Side-chain changes in a nanobody designed against a tail assembly chaperone

The surface covered by the binder was a helical face of the tail assembly chaperone, where aromatic and aliphatic side chains lay among charged and polar ones. The binder was a nanobody (VHH). All structures and outcomes described here were computed predictions, and none was measured in a laboratory.

Target sequence: MKLSDFYFTEKHQEGTTMPIPLPNGKDSGEWLRVVGPDCDAAVKAGRAYTRAVYALKDSLSELDEQCKEKGDWTMYNNEYTWAVEKLNHQMAKEIVIGWSFDDPFTLESLENLLRQYRGLSELILAHHTKSKELLLEK

Starting nanobody sequence: QVQLQESGGGLVQPGGSLRLSCAASGFISLTSFMSWVRQAPGEGREWVSSINLLLGSTYYADSVKGRFTIARDNVKNTLYLLMDSLKSDDTAVYYCARSRVPGGADSWGQGTQVTVSS

Co-folded model of the target and the binder:
Amino acid sequence: MKLSDFYFTEKHQEGTTMPIPLPNGKDSGEWLRVVGPDCDAAVKAGRAYTRAVYALKDSLSELDEQCKEKGDWTMYNNEYTWAVEKLNHQMAKEIVIGWSFDDPFTLESLENLLRQYRGLSELILAHHTKSKELLLEK
Amino acid sequence: QVQLQESGGGLVQPGGSLRLSCAASGFISLTSFMSWVRQAPGEGREWVSSINLLLGSTYYADSVKGRFTIARDNVKNTLYLLMDSLKSDDTAVYYCARSRVPGGADSWGQGTQVTVSS
Repeated sequence: MKLSDFYFTEKHQEGTTMPIPLPNGKDSGEWLRVVGPDCDAAVKAGRAYTRAVYALKDSLSELDEQCKEKGDWTMYNNEYTWAVEKLNHQMAKEIVIGWSFDDPFTLESLENLLRQYRGLSELILAHHTKSKELLLEK
Repeated sequence: QVQLQESGGGLVQPGGSLRLSCAASGFISLTSFMSWVRQAPGEGREWVSSINLLLGSTYYADSVKGRFTIARDNVKNTLYLLMDSLKSDDTAVYYCARSRVPGGADSWGQGTQVTVSS
């Protein structure tokens, strides 16, 4: 093997293609370009995401105790779902580096897409995590 | 569709211990809870424990606090319920479930029988 065969950070920086599904699950024919977990930008974003997850856990601790006592999780689930969506949008903006659309790729246009297509950020994060395995298959 | 399969049930004496396992496929969302729910003969379903997949927070019914421990192995994608100090009241079929809230269920396993008897 050659030394450059071990240059995995560069492969992660180039990223992989994530197909964008329609809401019915069919392939739209469009895609996002998503970096892998082991490039510098993804490592920094991952650390920030982890810190935000701990902060979210702390911020919900009182509501968590109230819901345990009552046995009613409606308010917790609403707060949690909204907060996690926000975190996932922030992470997605750090790890998506392009797309197939004719529109120019910008973080503003990506954020608008994420707001319009609820659940897409979760797919992006799942693809990001899985891409480590895809990039090791060589 | 998520598939859940429980194992590890059996017959134990009071004061004994068991570890239940739930193998899962198709987990996608970090906003989900994984739960253990049980059903005693002739009874309704009773929530036992939940874990938040993203935050790692754990939740227990008062009847099992201090005796049961819920845990997840992220590598194996497996949910566990460690049951210590078992009582006859713990006799039930134990189900693994996925849901958006503790105590709810969007998907179920087949169940595993736990019998605590002298």

Residues were numbered sequentially along each chain, without an antibody numbering scheme. In the starting model, the binder's CDR1 lay against target Y80, V84 and E122, its CDR2 stretched from target Y49 and V53 across Y80 to D64, K68 and W73, and its CDR3 met target W73 and N77. Each mutant was made from, and compared with, the best design up to that point, called the template.

With Y59G, the binder was predicted to bind the target far less readily. In the template, Y59 of CDR2 formed a hydrogen bond to target D64 and rested against D64, K68 and W73. The mutant could not be placed reliably on the target. Glycine offers neither a ring nor a hydroxyl, so the loss of both packing and a polar anchor was the likely cause.

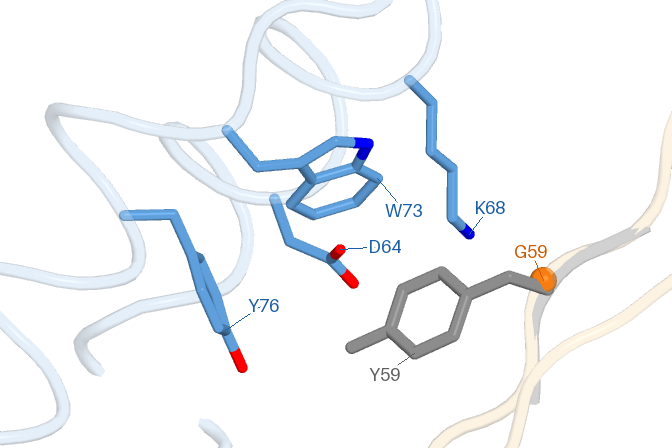
Y59G laid onto the template's pose, with the old side chain in gray, the new residue in orange and target D64, K68, W73 and Y76 in blue. Throughout, dashed lines are the polar contacts of just the one model drawn; the discussion ignores those that don't recur across predictions.

Carrying L54A, the nanobody was expected to be a much weaker binder than the template. L54 of CDR2 had sat on a hydrophobic patch formed by target Y49, V53 and V84, and no dependable pose emerged with alanine. A lone methyl group was probably too short to cover that patch.

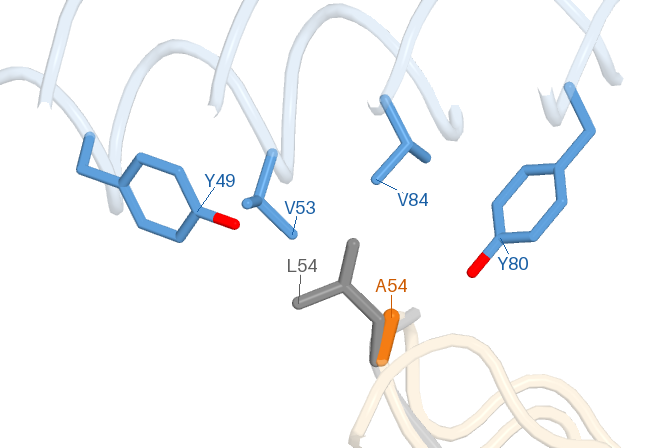
L54A laid onto the template's pose, beside target Y49, V53, Y80 and V84.

The change T31I was made in CDR1, and the predicted outcome for binding was a steep decline. Binder T31 had contacted target Y80 and V84, whereas the mutant's position was uncertain. Isoleucine might seem suited to such neighbors, but target E122 was also close, and the site may have needed a side chain with some polar character.

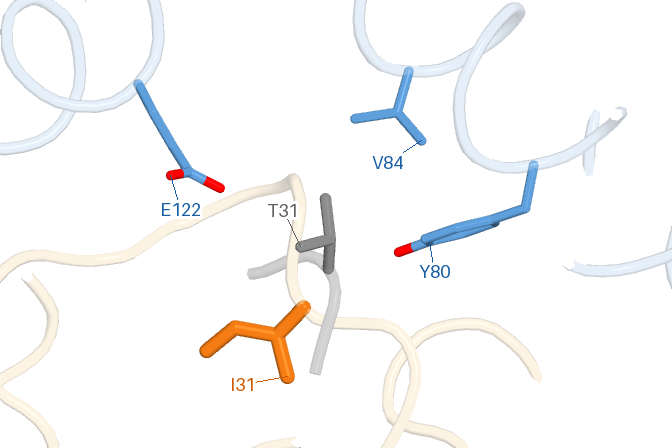
T31I with target Y80, V84 and E122.

Introduced into CDR2, N52L+L55E was a major setback for modelled binding. Binder N52 had hydrogen-bonded to target Y80, and binder L55 had lain against target V53, K57 and Y80. The mutant had no well-defined pose. One change removed a hydrogen-bonding amide and the other put a charge on a largely nonpolar surface, so either could have been responsible.

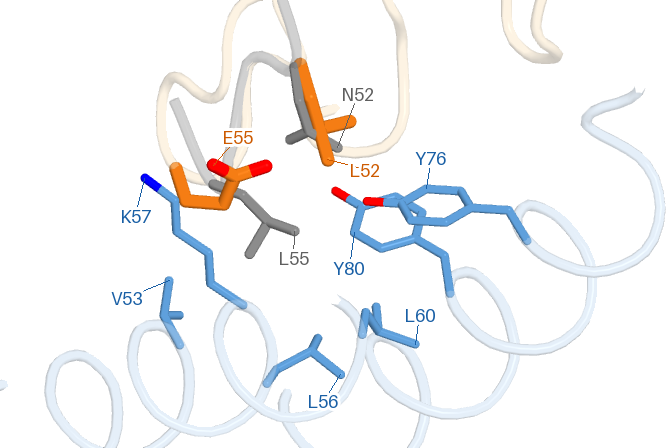
N52L+L55E laid onto the template's pose, near target V53, K57, L60 and Y80.

Once the binder acquired T31V+L55G, the complex was predicted to be far less stable. Valine removed the hydroxyl of binder T31, next to target Y80 and V84, while glycine removed the leucine side chain that had covered target V53, K57 and Y80. No trustworthy pose remained, and the two effects could not be separated.

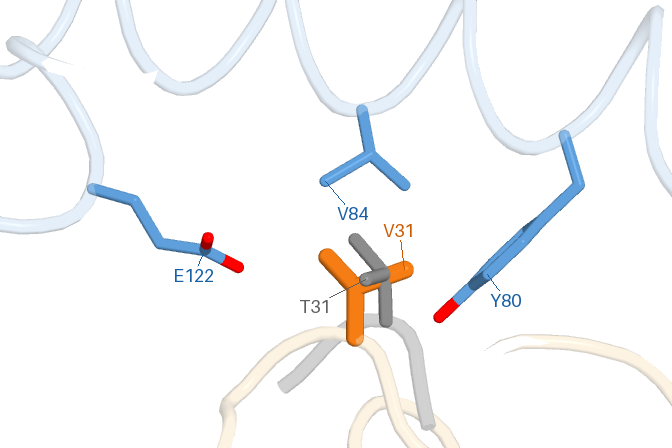
T31V laid onto the template's pose, beside target Y80, V84 and E122.

With F33H+L54F, the binder was predicted to bind less readily. F33 of CDR1 had only grazed target Y76, while binder L54 had occupied the patch of target Y49, V53 and V84. The mutant's placement was again unreliable. Phenylalanine may have been too bulky for that patch, although the more polar ring at position 33 could also have contributed. The starting design remained the template.

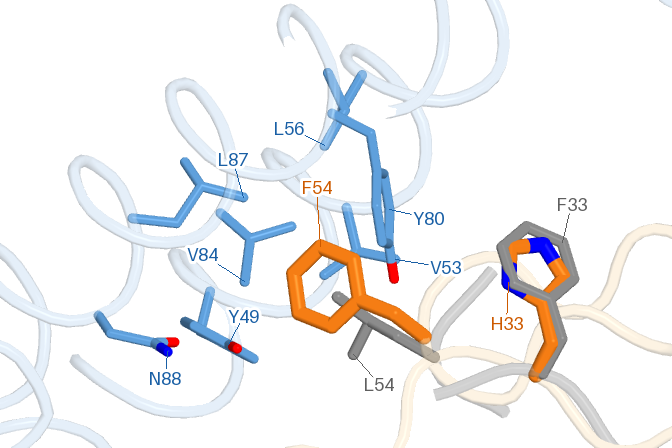
F33H+L54F laid onto the template's pose, with target residues including Y49, V53, Y80 and V84.

Carrying L55F, the nanobody was predicted to be a stronger binder, and it became the template. Binder F55 kept the leucine's contacts with target V53, K57 and Y80, reached L56 and L60 as well, and formed a backbone hydrogen bond with K57. The broad ring appeared to fill this hydrophobic site more completely. Elsewhere, binder F33 settled against target Y80, and binder V101 lost contact with target W73.

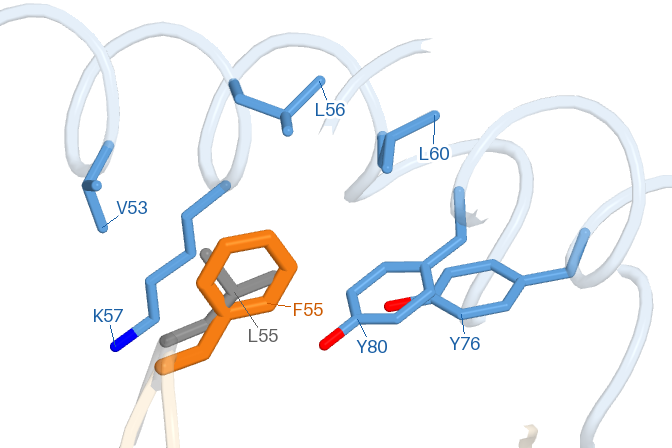
L55F among target V53, L56, K57, L60, Y76 and Y80.

The paired change P102V+G103P was made in CDR3, and the computed outcome for binding was an improvement. In the template, binder P102 lay against target Y76, and G103 had no consistent partner. The new V102 leaned on target W73 and made a backbone hydrogen bond to N77, while P103 brushed W73. Binder N52 also gained packing against target Y80. Moving the proline along by one residue freed a backbone NH at 102 and may have stiffened the loop in a useful shape, though neither change was tested alone. Both were carried forward.

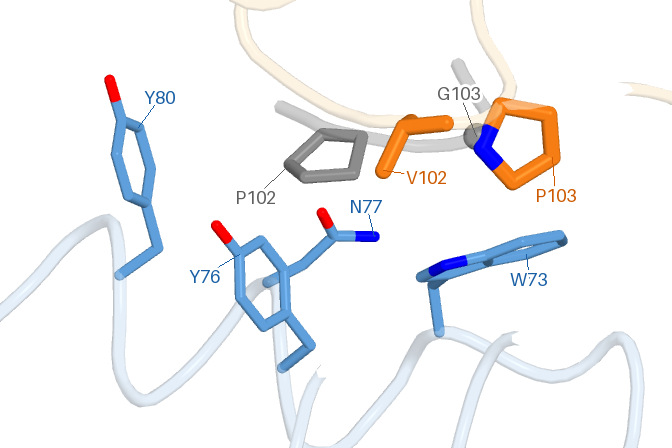
P102V+G103P with target W73, Y76, N77 and Y80.

Introduced into this template, T31Y+L54V was a severe setback for predicted binding. By this stage, binder T31 touched target V84, hydrogen-bonded to E122 and had a backbone hydrogen bond to Y80, while binder L54 contacted target V53. The mutant could not be positioned with confidence. A rigid ring at 31 may have crowded the interface, or the shorter valine at 54 may have fallen short of its patch.

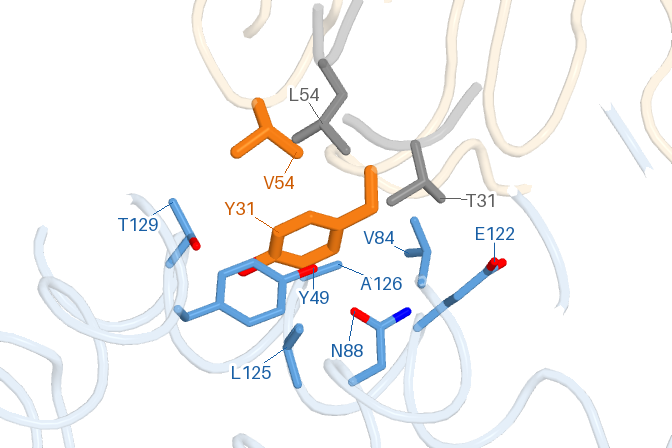
T31Y+L54V with target residues including Y49, V84, N88 and E122.

Once the binder acquired T31R, the modelled complex was far more stable, and this mutant became the template. Binder R31 kept the backbone hydrogen bond to target Y80. It gave up threonine's contact with V84 and hydrogen bond to E122, instead lying along Y80 and E122 and hydrogen-bonding to target T81. Binder P103 also came to rest on target W73. A long, flexible chain with a polar tip probably allowed both packing and hydrogen bonding, which isoleucine could not supply together. Its positive charge may also have suited E122, although no salt bridge between them was seen.

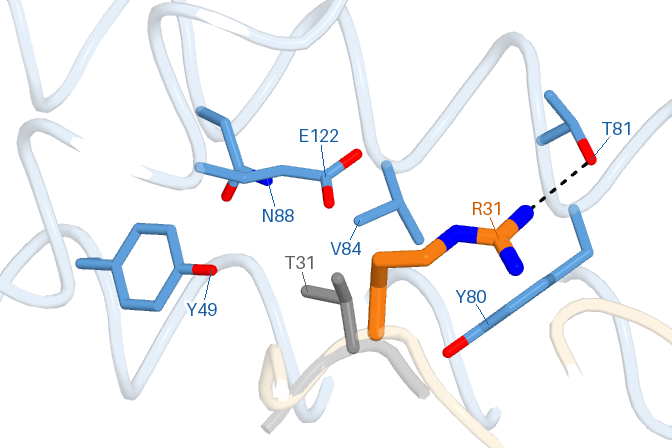
T31R with target Y49, Y80, T81, V84, N88 and E122.

With V101S, the binder was expected to bind much less readily. V101 of CDR3 had pressed against target N77, but serine found no lasting contact. The losses spread to the packing of binder S29 against target E122, the hydrogen bond from binder R31 to target T81, and a salt bridge that binder R100 made with E122 in the template. This suggested that the valine helped to hold neighboring parts of the interface in place.

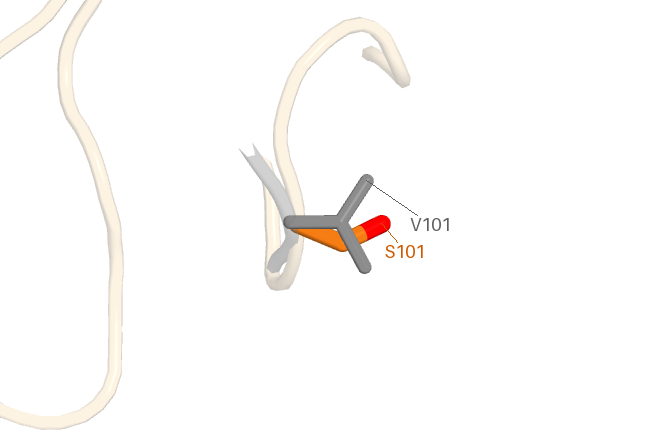
V101S with the template laid onto the new pose and no target residue near enough to be drawn.

Carrying F55M, the nanobody was modelled as a far weaker binder than the template. Binder F55 had spanned target V53, L56, K57, L60 and Y80, and methionine yielded no reliable pose. Since leucine had also fared worse than phenylalanine, the site seemed to favor a flat, rigid ring over hydrophobicity alone.

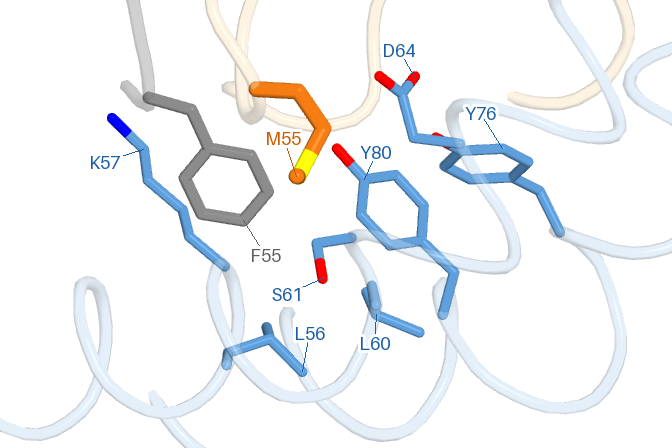
F55M with target residues including L56, K57, L60, Y76 and Y80.

The change P103I was made in CDR3, and the predicted result was a sharp decline in binding. Binder P103 had rested on target W73, whereas isoleucine made no persistent contact and the binder shifted on the target. Proline restricts the backbone and often sits well against aromatic rings, and both properties may have mattered here.

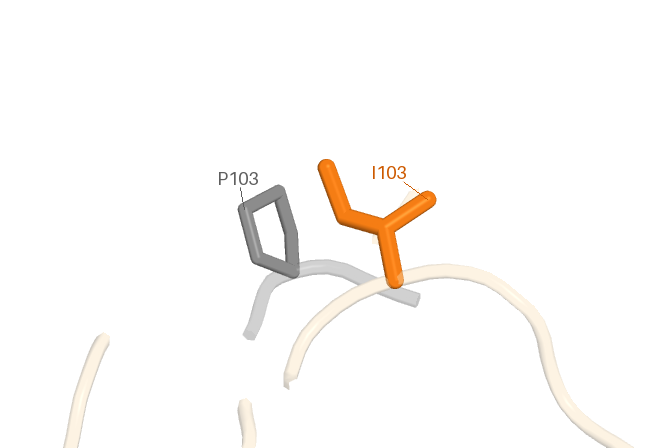
P103I with the template laid onto the new pose and no target residue within drawing range.

Introduced into the same loop, R100G+V102P was a large setback for computed binding. Binder R100 had formed the salt bridge to target E122, and V102 had contacted target W73 and Y76, with a backbone hydrogen bond to N77. In the mutant, G100 only skimmed target N78 and T81, and P102 had no regular partner. The binder moved, and its R31 traded packing against target Y80 and E122 and the hydrogen bond to T81 for contacts with target Y49 and L125. The lost charge and proline's lack of a backbone NH were both plausible causes.

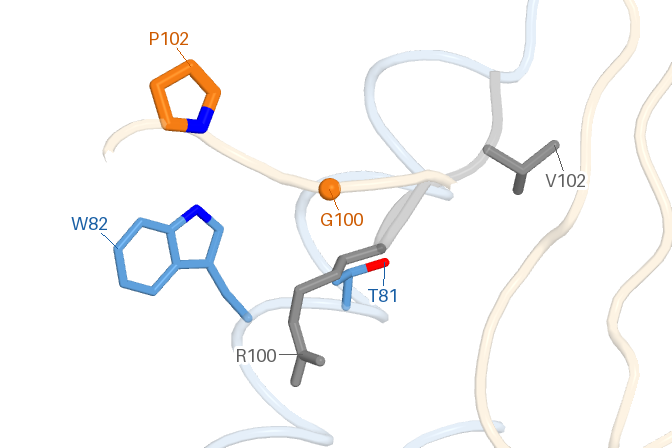
R100G+V102P with the template laid onto the new pose, near target T81 and W82.

Once the binder acquired N52M, the complex was predicted to be much less stable. Methionine kept the packing of binder N52 against target Y80 and added Y76, but lost the hydrogen bond to Y80. Binder L54 gained contact with Y80, while binder Y59 parted from target W73 and the salt bridge from binder R100 to target E122 disappeared. Extra nonpolar contact apparently did not make up for a small, well-placed amide.

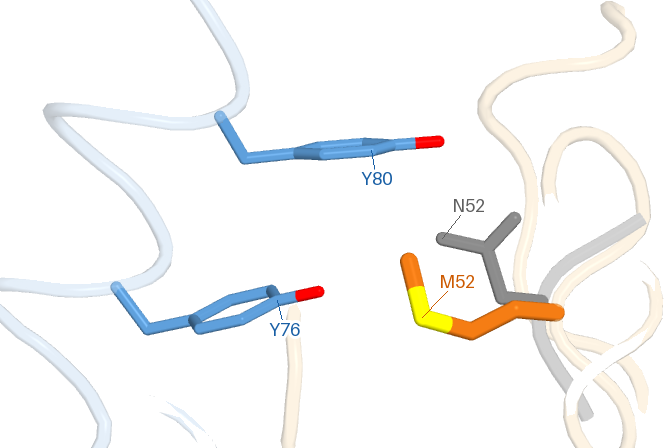
N52M with target Y76 and Y80.

The best design overall carried T31R+L55F+P102V+G103P. It was predicted to bind far better than the starting nanobody, and its interface was modelled with confidence.

Final sequence: QVQLQESGGGLVQPGGSLRLSCAASGFISLRSFMSWVRQAPGEGREWVSSINLLFGSTYYADSVKGRFTIARDNVKNTLYLLMDSLKSDDTAVYYCARSRVVPGADSWGQGTQVTVSS

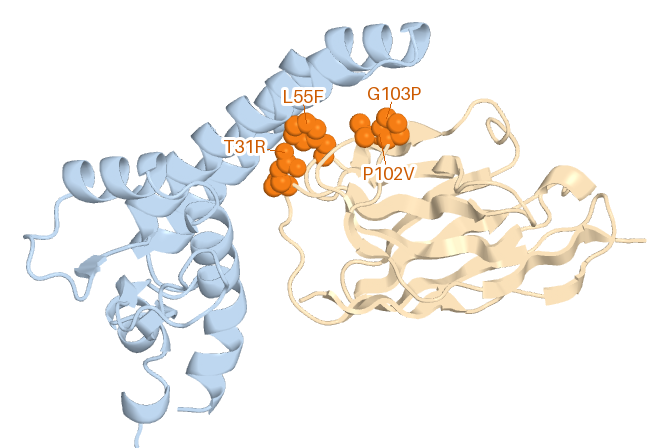
The whole final complex, with the target in pale blue, the binder in pale orange and the side chains that differ from the start as orange spheres.

Taken together, the predictions favored a binder that surrounded target Y80 and extended onto the hydrophobic and acidic sites around it. In CDR2, this meant a small hydrogen-bonding amide at 52, leucine at 54 against target V53 and V84, phenylalanine at 55 reaching target L56 and L60, and tyrosine at 59 against target D64, K68 and W73. In CDR1, they favored arginine at 31, spanning target Y80, T81 and E122, with binder F27 and S29 also meeting E122 and F33 meeting Y80. In CDR3, the preferred arrangement was arginine at 100 paired with target E122, followed by valines at 101 and 102 and proline at 103 over target W73, Y76 and N77.

The predictions disfavored trimming the side chains at 54 or 59, isoleucine at 31 or 103, methionine at 52 or 55, and serine at 101. Glutamate or glycine at 55, aromatic rings at 31 or 54, and glycine at 100 also fared poorly, but were tried only alongside other changes. Added hydrophobic bulk was favored where it appeared to fit a nonpolar site, and disfavored where it simply replaced a polar side chain beside target Y80.